# A nanobody against a mycobacterial regulator of polyketide synthase expression

The surface covered by this nanobody was formed by helices and an adjoining loop of a regulator of polyketide synthase expression from Mycobacteriaceae. It mixed aromatic and aliphatic side chains with arginines and acidic residues. All structures and effects on binding described here were computed, and none was tested experimentally.

Target sequence: MLGKAYGPDRLHDLVHPGIVGLIEQRRDDLLRTLETYLANGGDVRRTSEELFLHRSTLYYRLEKLTEAVGGDLSDGETRFELMLSLRLARLAGLYHPDSTDV

Starting nanobody: DVQLVESGGGLVQPGGSLRLSCAASESIASIKLMAWYRQGPGEQRELVAVIIGNSIIDYADSVKGRFTISRDNAKNMVYLLMSNLRPEDTAVYYCNRFNYEPWGQGTQVTVSS

A model of the two together, with the target as the first chain:
């Protein structure tokens, strides 16, 4: 229902600018990485294992995510805002976290 | 090109501590990923510690709990605090932007009784 009440332009106002940018760049790989990282409470090893990534690949992605967000990924307010933004993006169909599941 | 100069190495007894420093020639505030590597005699260079932004940190298993990476963007410095040093930590230590050429000369750490 949230997606019906809010058009694409209104969701742009509610979603973190860094997440909007990643959606516009079609970086579902980075969005999925961010969501997994946040869900694991910032645990780098567990995140790399869950995504089946070498840790060096995860470091590169976290570097790009840090650049895109422009803030501290360990800050509690930032994490909440990003998690909310990812959830809203999924509800609106702007981000599909399972696009690589075959 | 950012030039990185390592310092702070030396001879230390097992169980001792050292703080390594990495001085950058330019601002590192925009360089999110910084790392320490080491290379022992006859060995390949290996990753020791990574810091991404100000707070995302990871370590090689062999040093976790003993080493602490940090950075000071205002001073253009990256640090590696090494505690409870062991003979197997003997190596040349390098600071880098994550496997970027060229490498600096490094700083020698020797742990010997």
């Amino acid at each position: 229902m949230l997606g019906k009440a809010y058009g694409p332009d209104r969701l742009h106002d509610l979603v973190h600018p860094g997440i909007v940018g990643l959606i516009e760049q079609r970086r579902d790989d980075l969005l999925r990485t961010l969501e997994t990282y946040l869900a694991n409470g910032g645990d780098v090893r567990r995140t790399s294992e869950e995504l089946f990534l070498h840790r060096s690949t995860l470091y590169y992605r976290l570097e790009k995510l840090t650049e895109a967000v422009g803030g501290d990924l360990s800050d509690g307010e930032t994490r909440f805002e990003l998690m909310l933004s990812l959830r809203l993006a999924r509800l609106a169909g702007l981000y599909h976290p399972d696009s690589t599941d075959v | 090109d950012v030039q990185l100069v390592e310092s702070g190495g030396g001879l230390v007894q097992p169980g001792g501590s050292l703080r390594l420093s990495c001085a950058a020639s330019e601002s590192i505030a925009s360089i999110k990923l910084m790392a320490w590597y080491r290379q022992g005699p006859g060995e390949q260079r290996e990753l020791v510690a990574v810091i991404i932004g100000n707070s995302i940190i990871d370590y090689a298993d062999s040093v976790k709990g003993r080493f602490t990476i940090s950075r000071d963007n205002a001073k253009n410095m990256v640090y590696l605090l090494m505690s409870n040093l062991r003979p197997e930590d003997t190596a040349v230590y390098y600071c880098n932007r994550f496997n970027y050429e060229p490498w600096g000369q490094g700083t020698q750490v020797t742990v010997s009784s």

Residues were numbered sequentially along each chain, without an antibody numbering scheme. Each step swapped one or two binder residues in the current lead, the best design up to that point.

## 1. Leu33→Met

Binder Leu33, in CDR1, lay against target Tyr59 and Glu63. The methionine variant was predicted to be beneficial and became the current lead. Met33 kept both partners and also reached target Tyr60, perhaps because its longer, flexible chain could follow the helix surface. Binder Lys32 shifted from target Thr66 toward Glu63.

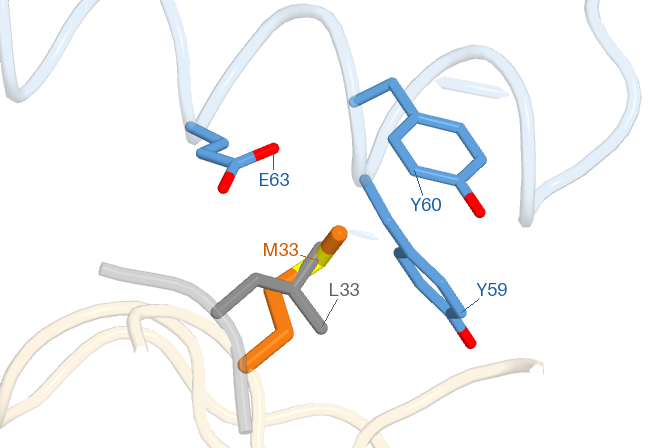
Leu33→Met beside target Tyr59, Tyr60 and Glu63, with the old side chain gray, the new one orange and target residues blue. Dashes in these pictures mark polar contacts in a single prediction; a bond that most other predictions lack is treated as absent in the text.

## 2. Ile52→His and Asp58→Glu

In CDR2, Ile52 rested on target Tyr59, Leu62 and Glu63. Binder Asp58 touched target Val44, formed a salt bridge with Arg55 and hydrogen-bonded to Tyr59. With both swaps, the modeled complex seemed far more loosely bound, and the lead stood. No reliable binding geometry emerged. A polar ring may have suited the hydrophobic patch poorly, or glutamate may have overshot its partners despite keeping the charge.

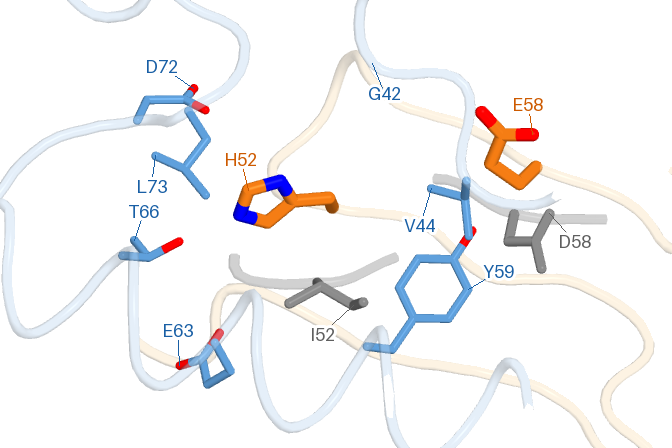
Ile52→His and Asp58→Glu, with target residues including Val44, Tyr59 and Glu63.

## 3. Met33→His and Ile52→Phe

Met33 touched target Tyr59, Tyr60 and Glu63, while Ile52 shared Tyr59 and Glu63 and also met Leu62. There was reason to expect much weaker binding from this pair, which was dropped. The nanobody could not be placed with confidence. Two rigid rings may have crowded the same stretch of helix, though neither was tested alone.

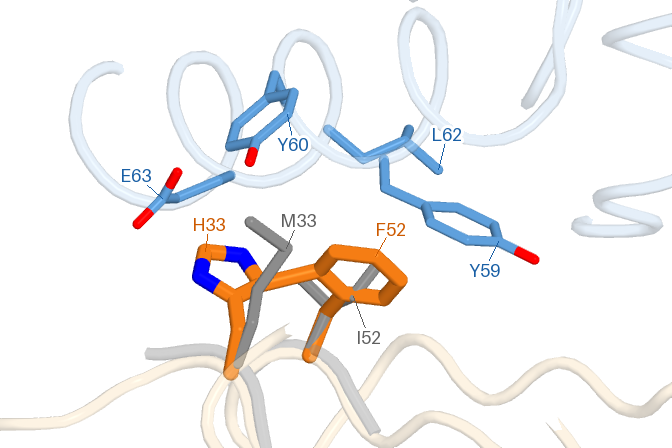
Met33→His and Ile52→Phe overlaid on the earlier design's pose, near target Tyr59, Tyr60, Leu62 and Glu63.

## 4. Val50→Phe and Asp58→Ile

Val50, in CDR2, leaned on target Tyr59, the ring to which binder Asp58 hydrogen-bonded while pairing with target Arg55. The predicted verdict was strongly detrimental, leaving the lead unchanged. The model gave no dependable pose. Isoleucine could supply neither polar interaction, and phenylalanine may have been too large for valine's place.

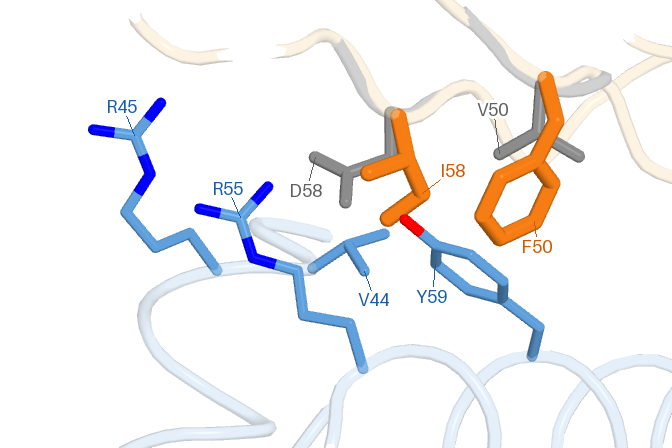
Val50→Phe and Asp58→Ile overlaid on the earlier design's pose, near target Val44, Arg45, Arg55 and Tyr59.

## 5. Ile31→Ser and Met33→Pro

Ile31, in CDR1, had no steady partner, whereas Met33 touched target Tyr59, Tyr60 and Glu63. With these swaps, the complex was predicted to be more tightly bound, and the variant became the current lead.

Ser31 settled against target Thr66 and Glu67, Pro33 retained only Glu63, and binder Lys32 formed a salt bridge with Glu63. Binder Phe98 and Asn99 lost contact with target Tyr60. A smaller side chain and a stiffer backbone may have seated CDR1 better, but the credit could not be divided.

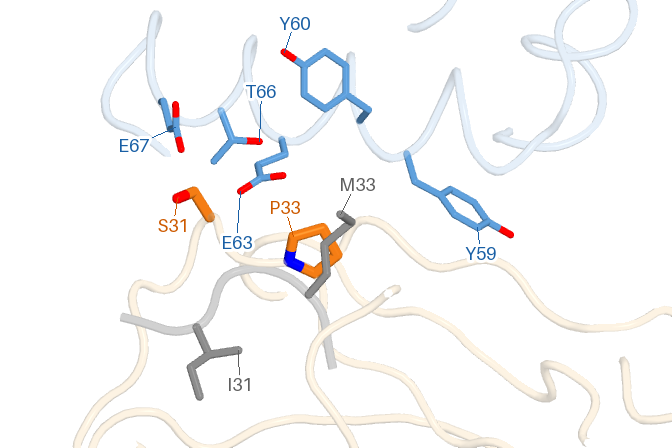
Ile31→Ser and Met33→Pro, with target Tyr59, Tyr60, Glu63, Thr66 and Glu67.

## 6. Ser31→Asp and Ile57→Phe

Ser31 lay against target Thr66 and Glu67, and Ile57, in CDR2, only grazed target Val44. These swaps were expected to weaken binding greatly and were not kept. Asp31 brought a negative charge close to Glu67, while Phe57 remained peripheral. Repulsion was the likelier explanation, although the pairing left it unproven.

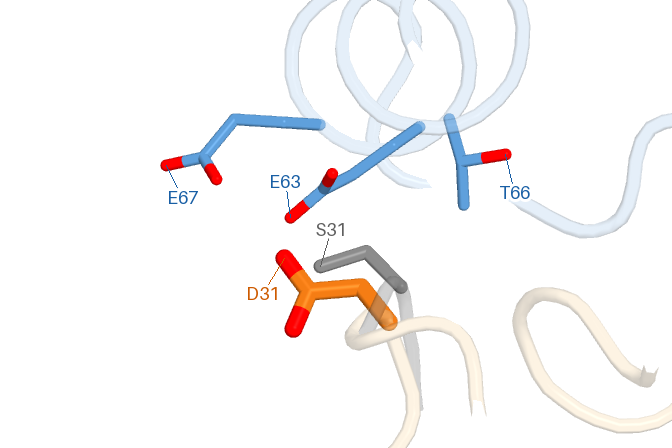
Ser31→Asp beside target Glu63, Thr66 and Glu67.

## 7. Pro33→Gly and Ile56→Trp

Pro33 touched target Glu63, and Ile56, in CDR2, nestled against target Tyr37, Leu62 and Leu73. The variant was computed to be strongly detrimental and was set aside.

Trp56 hydrogen-bonded to target Tyr37 and spread across Val44, Tyr59, Leu62, Leu73 and Ser74, while the Gly33 backbone bonded to Glu63. However, binder Ile52 left target Tyr59, and binder Lys32 traded Glu63 for Glu67, approaching the like charge of target Lys64. Added bulk or a looser CDR1 may have disturbed more useful contacts than it created.

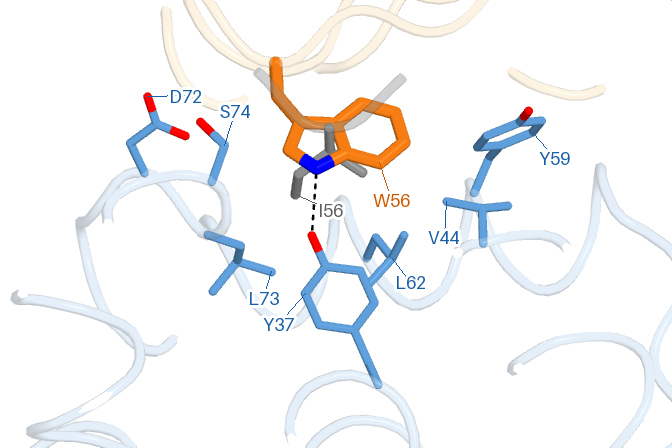
Ile56→Trp among target Tyr37, Val44, Tyr59, Leu62, Leu73 and Ser74.

## 8. Ile57→Trp and Tyr59→Trp

Both CDR2 residues were marginal: binder Ile57 brushed target Val44, and binder Tyr59 brushed target Arg55. With two tryptophans, the modeled complex seemed more loosely bound, so the lead remained. Trp57 stayed marginal. Trp59 lay against target Arg45 and made backbone hydrogen bonds to Arg45 and Arg55, and binder Asp58 gained a salt bridge with Arg45. These gains did not explain the decline.

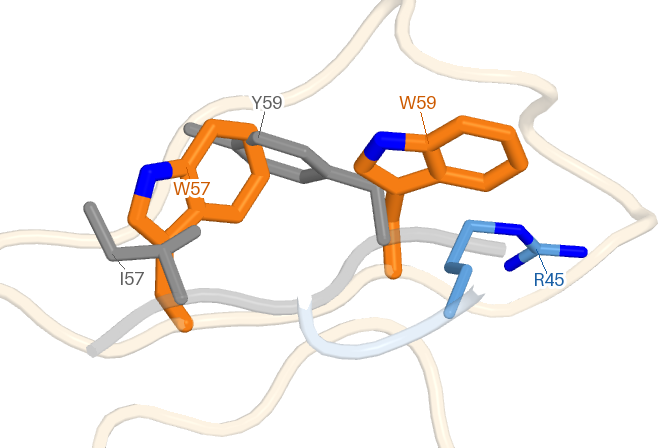
Ile57→Trp and Tyr59→Trp on the binder, with target Arg45.

## 9. Lys32→Pro

Lys32, in CDR1, formed a salt bridge with target Glu63. There was reason to expect that proline made binding weaker, and lysine was retained. Pro32 scarcely reached Glu63, and binder Ser31 lost target Thr66. This single swap suggested that the charge pair was useful, although proline may also have distorted the loop.

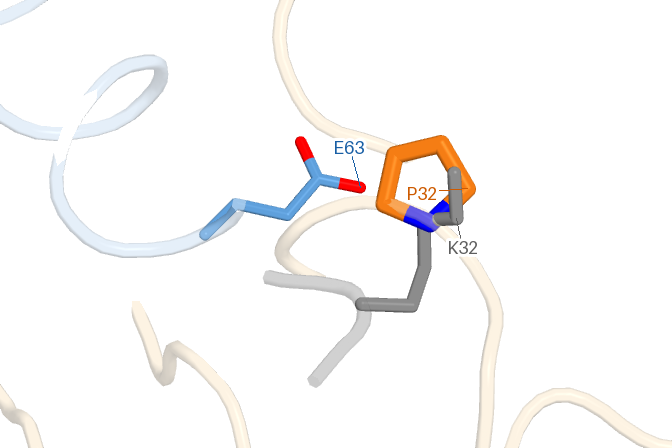
Lys32→Pro beside target Glu63.

## 10. Gly53→His and Asn54→Thr

Neither of these CDR2 residues had a steady contact with the target. The predicted verdict on the pair was beneficial, and it entered the current lead. His53 lay against target Thr66, Gly71 and Asp72, and Thr54 hydrogen-bonded to Asp72. Together they probably helped by engaging the target's loop with polar side chains, at no cost to established contacts.

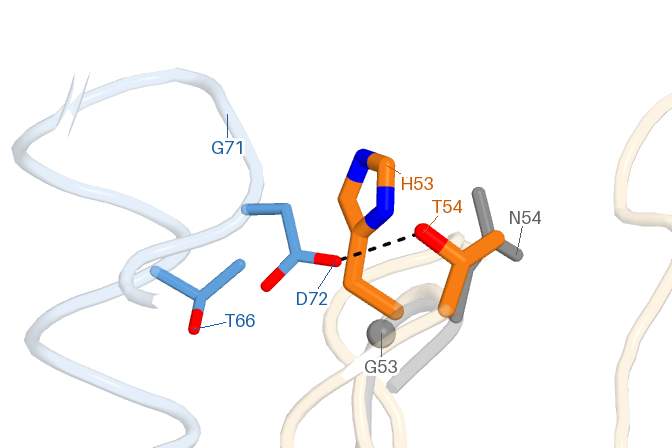
Gly53→His and Asn54→Thr, with target Thr66, Gly71 and Asp72.

## 11. Ile57→Val and Phe98→Tyr

Ile57 skimmed target Val44, and Phe98, in CDR3, rested on target Ser56 and Tyr59. With these swaps, the modeled complex seemed about as tightly bound as before, and the lead was not replaced. Both new residues kept the same partners. Apparently the lost methyl group mattered little and the added hydroxyl found no useful role.

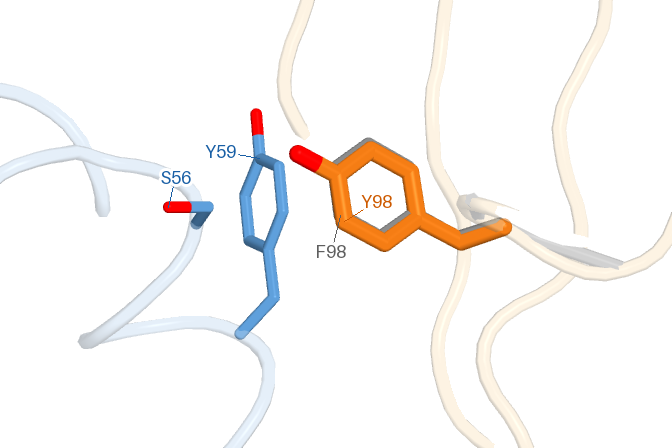
Phe98→Tyr beside target Ser56 and Tyr59.

## 12. Lys32→Tyr and Ile56→Ser

Lys32 paired with target Glu63, while Ile56 sat against target Tyr37 and Leu73. The swaps were expected to make binding far weaker and were discarded. No trustworthy pose was found. Removing a positive charge and a hydrophobic contact together may have loosened both CDR1 and CDR2.

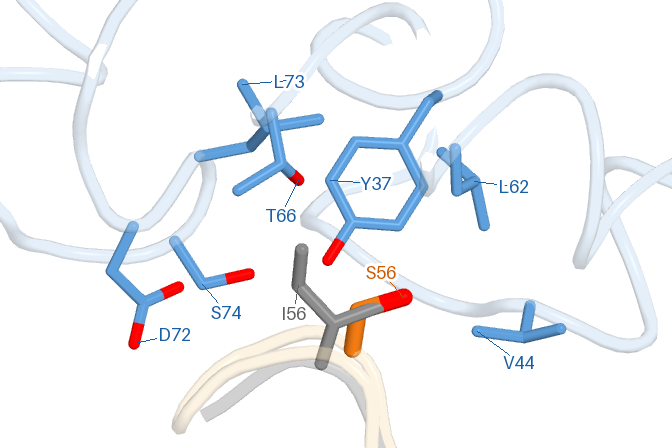
Ile56→Ser overlaid on the earlier design's pose, near target residues including Tyr37, Leu62 and Leu73.

## 13. Ser31→Arg

Ser31 now touched target Thr66, near the acidic side of the helix. The arginine variant was predicted to be strongly detrimental, so serine stayed. Arg31 kept Thr66 and formed salt bridges with target Glu63 and Glu67, while binder His53 lost target Gly71. The contacts offered no clear reason for so large a decline. Exposed salt bridges may have failed to repay the cost of desolvating and ordering a long side chain.

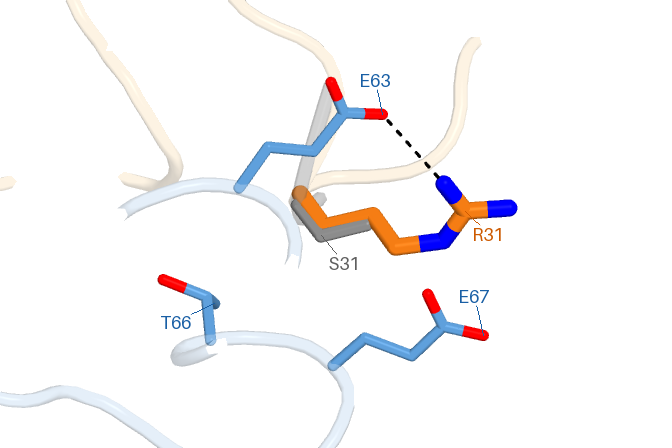
Ser31→Arg beside target Glu63, Thr66 and Glu67.

## 14. His53→Arg and Ile56→Pro

His53 covered target Thr66, Gly71 and Asp72, and Ile56 touched target Tyr37 and Leu73. With both replaced, the predicted complex seemed far more loosely bound, and the lead held. Arg53 kept the histidine's partners, but Pro56 had no steady contact. Binder Ile52 slipped off target Tyr59, and binder Asp58 lost some contact with target Arg55. The loss of hydrophobic support at position 56 was the more plausible cause.

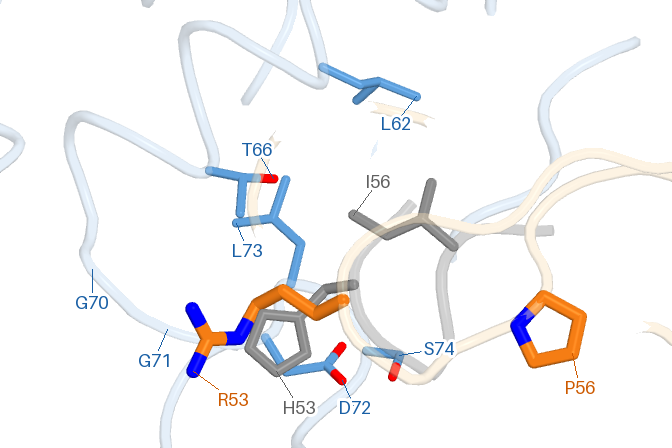
His53→Arg and Ile56→Pro, with target residues including Thr66, Gly71, Asp72 and Leu73.

## 15. Ile56→Asp and Asp58→Pro

Ile56 lay against target Tyr37 and Leu73, while Asp58 engaged target Val44, Arg55 and Tyr59. There was reason to expect much weaker binding, and neither swap was carried forward. The binder's placement became uncertain. Aspartate probably suited the hydrophobic site poorly, and proline could not reproduce the polar bonds of Asp58.

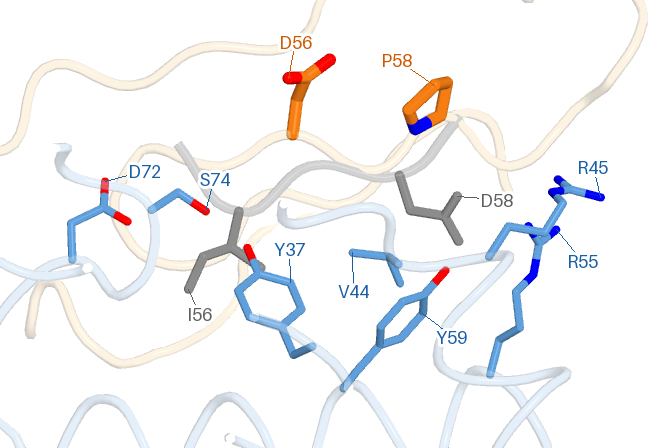
Ile56→Asp and Asp58→Pro overlaid on the earlier design's pose, near target Tyr37, Val44, Arg55 and Tyr59.

## 16. Ile52→Leu and Tyr59→Trp

Ile52 touched target Tyr59 and Leu62, and the binder's own Tyr59 made a backbone hydrogen bond to target Arg45. The computed verdict was strongly detrimental, and the lead was kept.

Trp59 preserved the backbone bond, but Leu52 held only Leu62. Binder Ile56 lost target Tyr37 and Leu73, and binder His53 lost Thr66. Leucine's different branching may have unseated CDR2, though Trp59, also present in the decline at step 8, could have contributed.

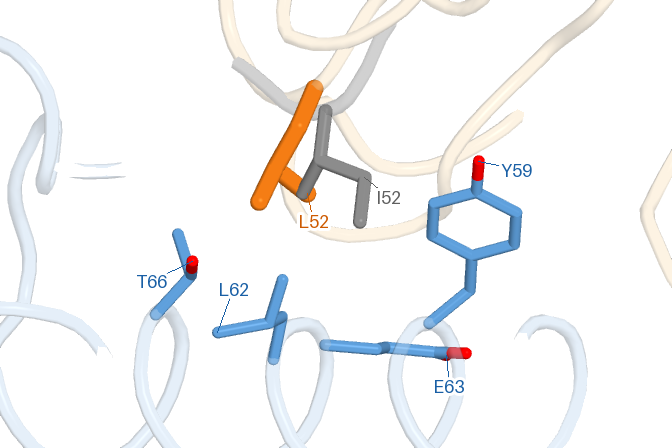
Ile52→Leu beside target Tyr59, Leu62, Glu63 and Thr66.

## The resulting design

The best design was the lead from step 10, carrying Ile31→Ser, Leu33→Pro, Gly53→His and Asn54→Thr. It was predicted to bind far better than the starting nanobody, with a confidently modeled interface.

Final nanobody: DVQLVESGGGLVQPGGSLRLSCAASESIASSKPMAWYRQGPGEQRELVAVIIHTSIIDYADSVKGRFTISRDNAKNMVYLLMSNLRPEDTAVYYCNRFNYEPWGQGTQVTVSS

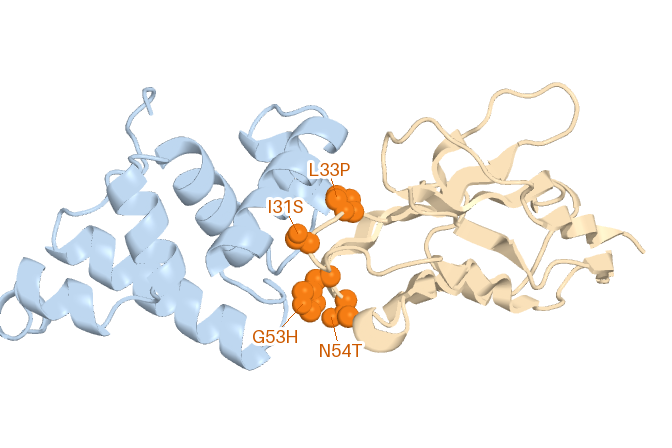
The whole final complex, with the target pale blue, the binder pale orange and side chains differing from the start shown as orange spheres.

## What the predictions favored

The predictions favored a closely fitted hydrophobic core in CDR2: Val50 and Ile52 on target Tyr59, Ile52 also on Leu62, and Ile56 on Tyr37 and Leu73. Binder Asp58 supplied a short acidic side chain for target Arg55 and Tyr59. Every variant altering one of these four binder positions fared far worse, although each carried a second swap.

Around this core, the favored binder had small, neutral Ser31, positive Lys32 and compact Pro33 facing target Thr66 and Glu63. Polar His53, Thr54 and Ser55 met the target loop at Asp72. Framework Asp61 paired with target Arg45, though it was never varied, and position 98 accepted either phenylalanine or tyrosine against target Ser56 and Tyr59. Position 57 contributed little contact.

The models argued against either charge at binder position 31, proline at 32, tryptophan at 59, and changes of size, shape or polarity in the core. Added contacts alone were a poor guide, and designs fared best when they extended the edge of the interface while preserving the fit of CDR2.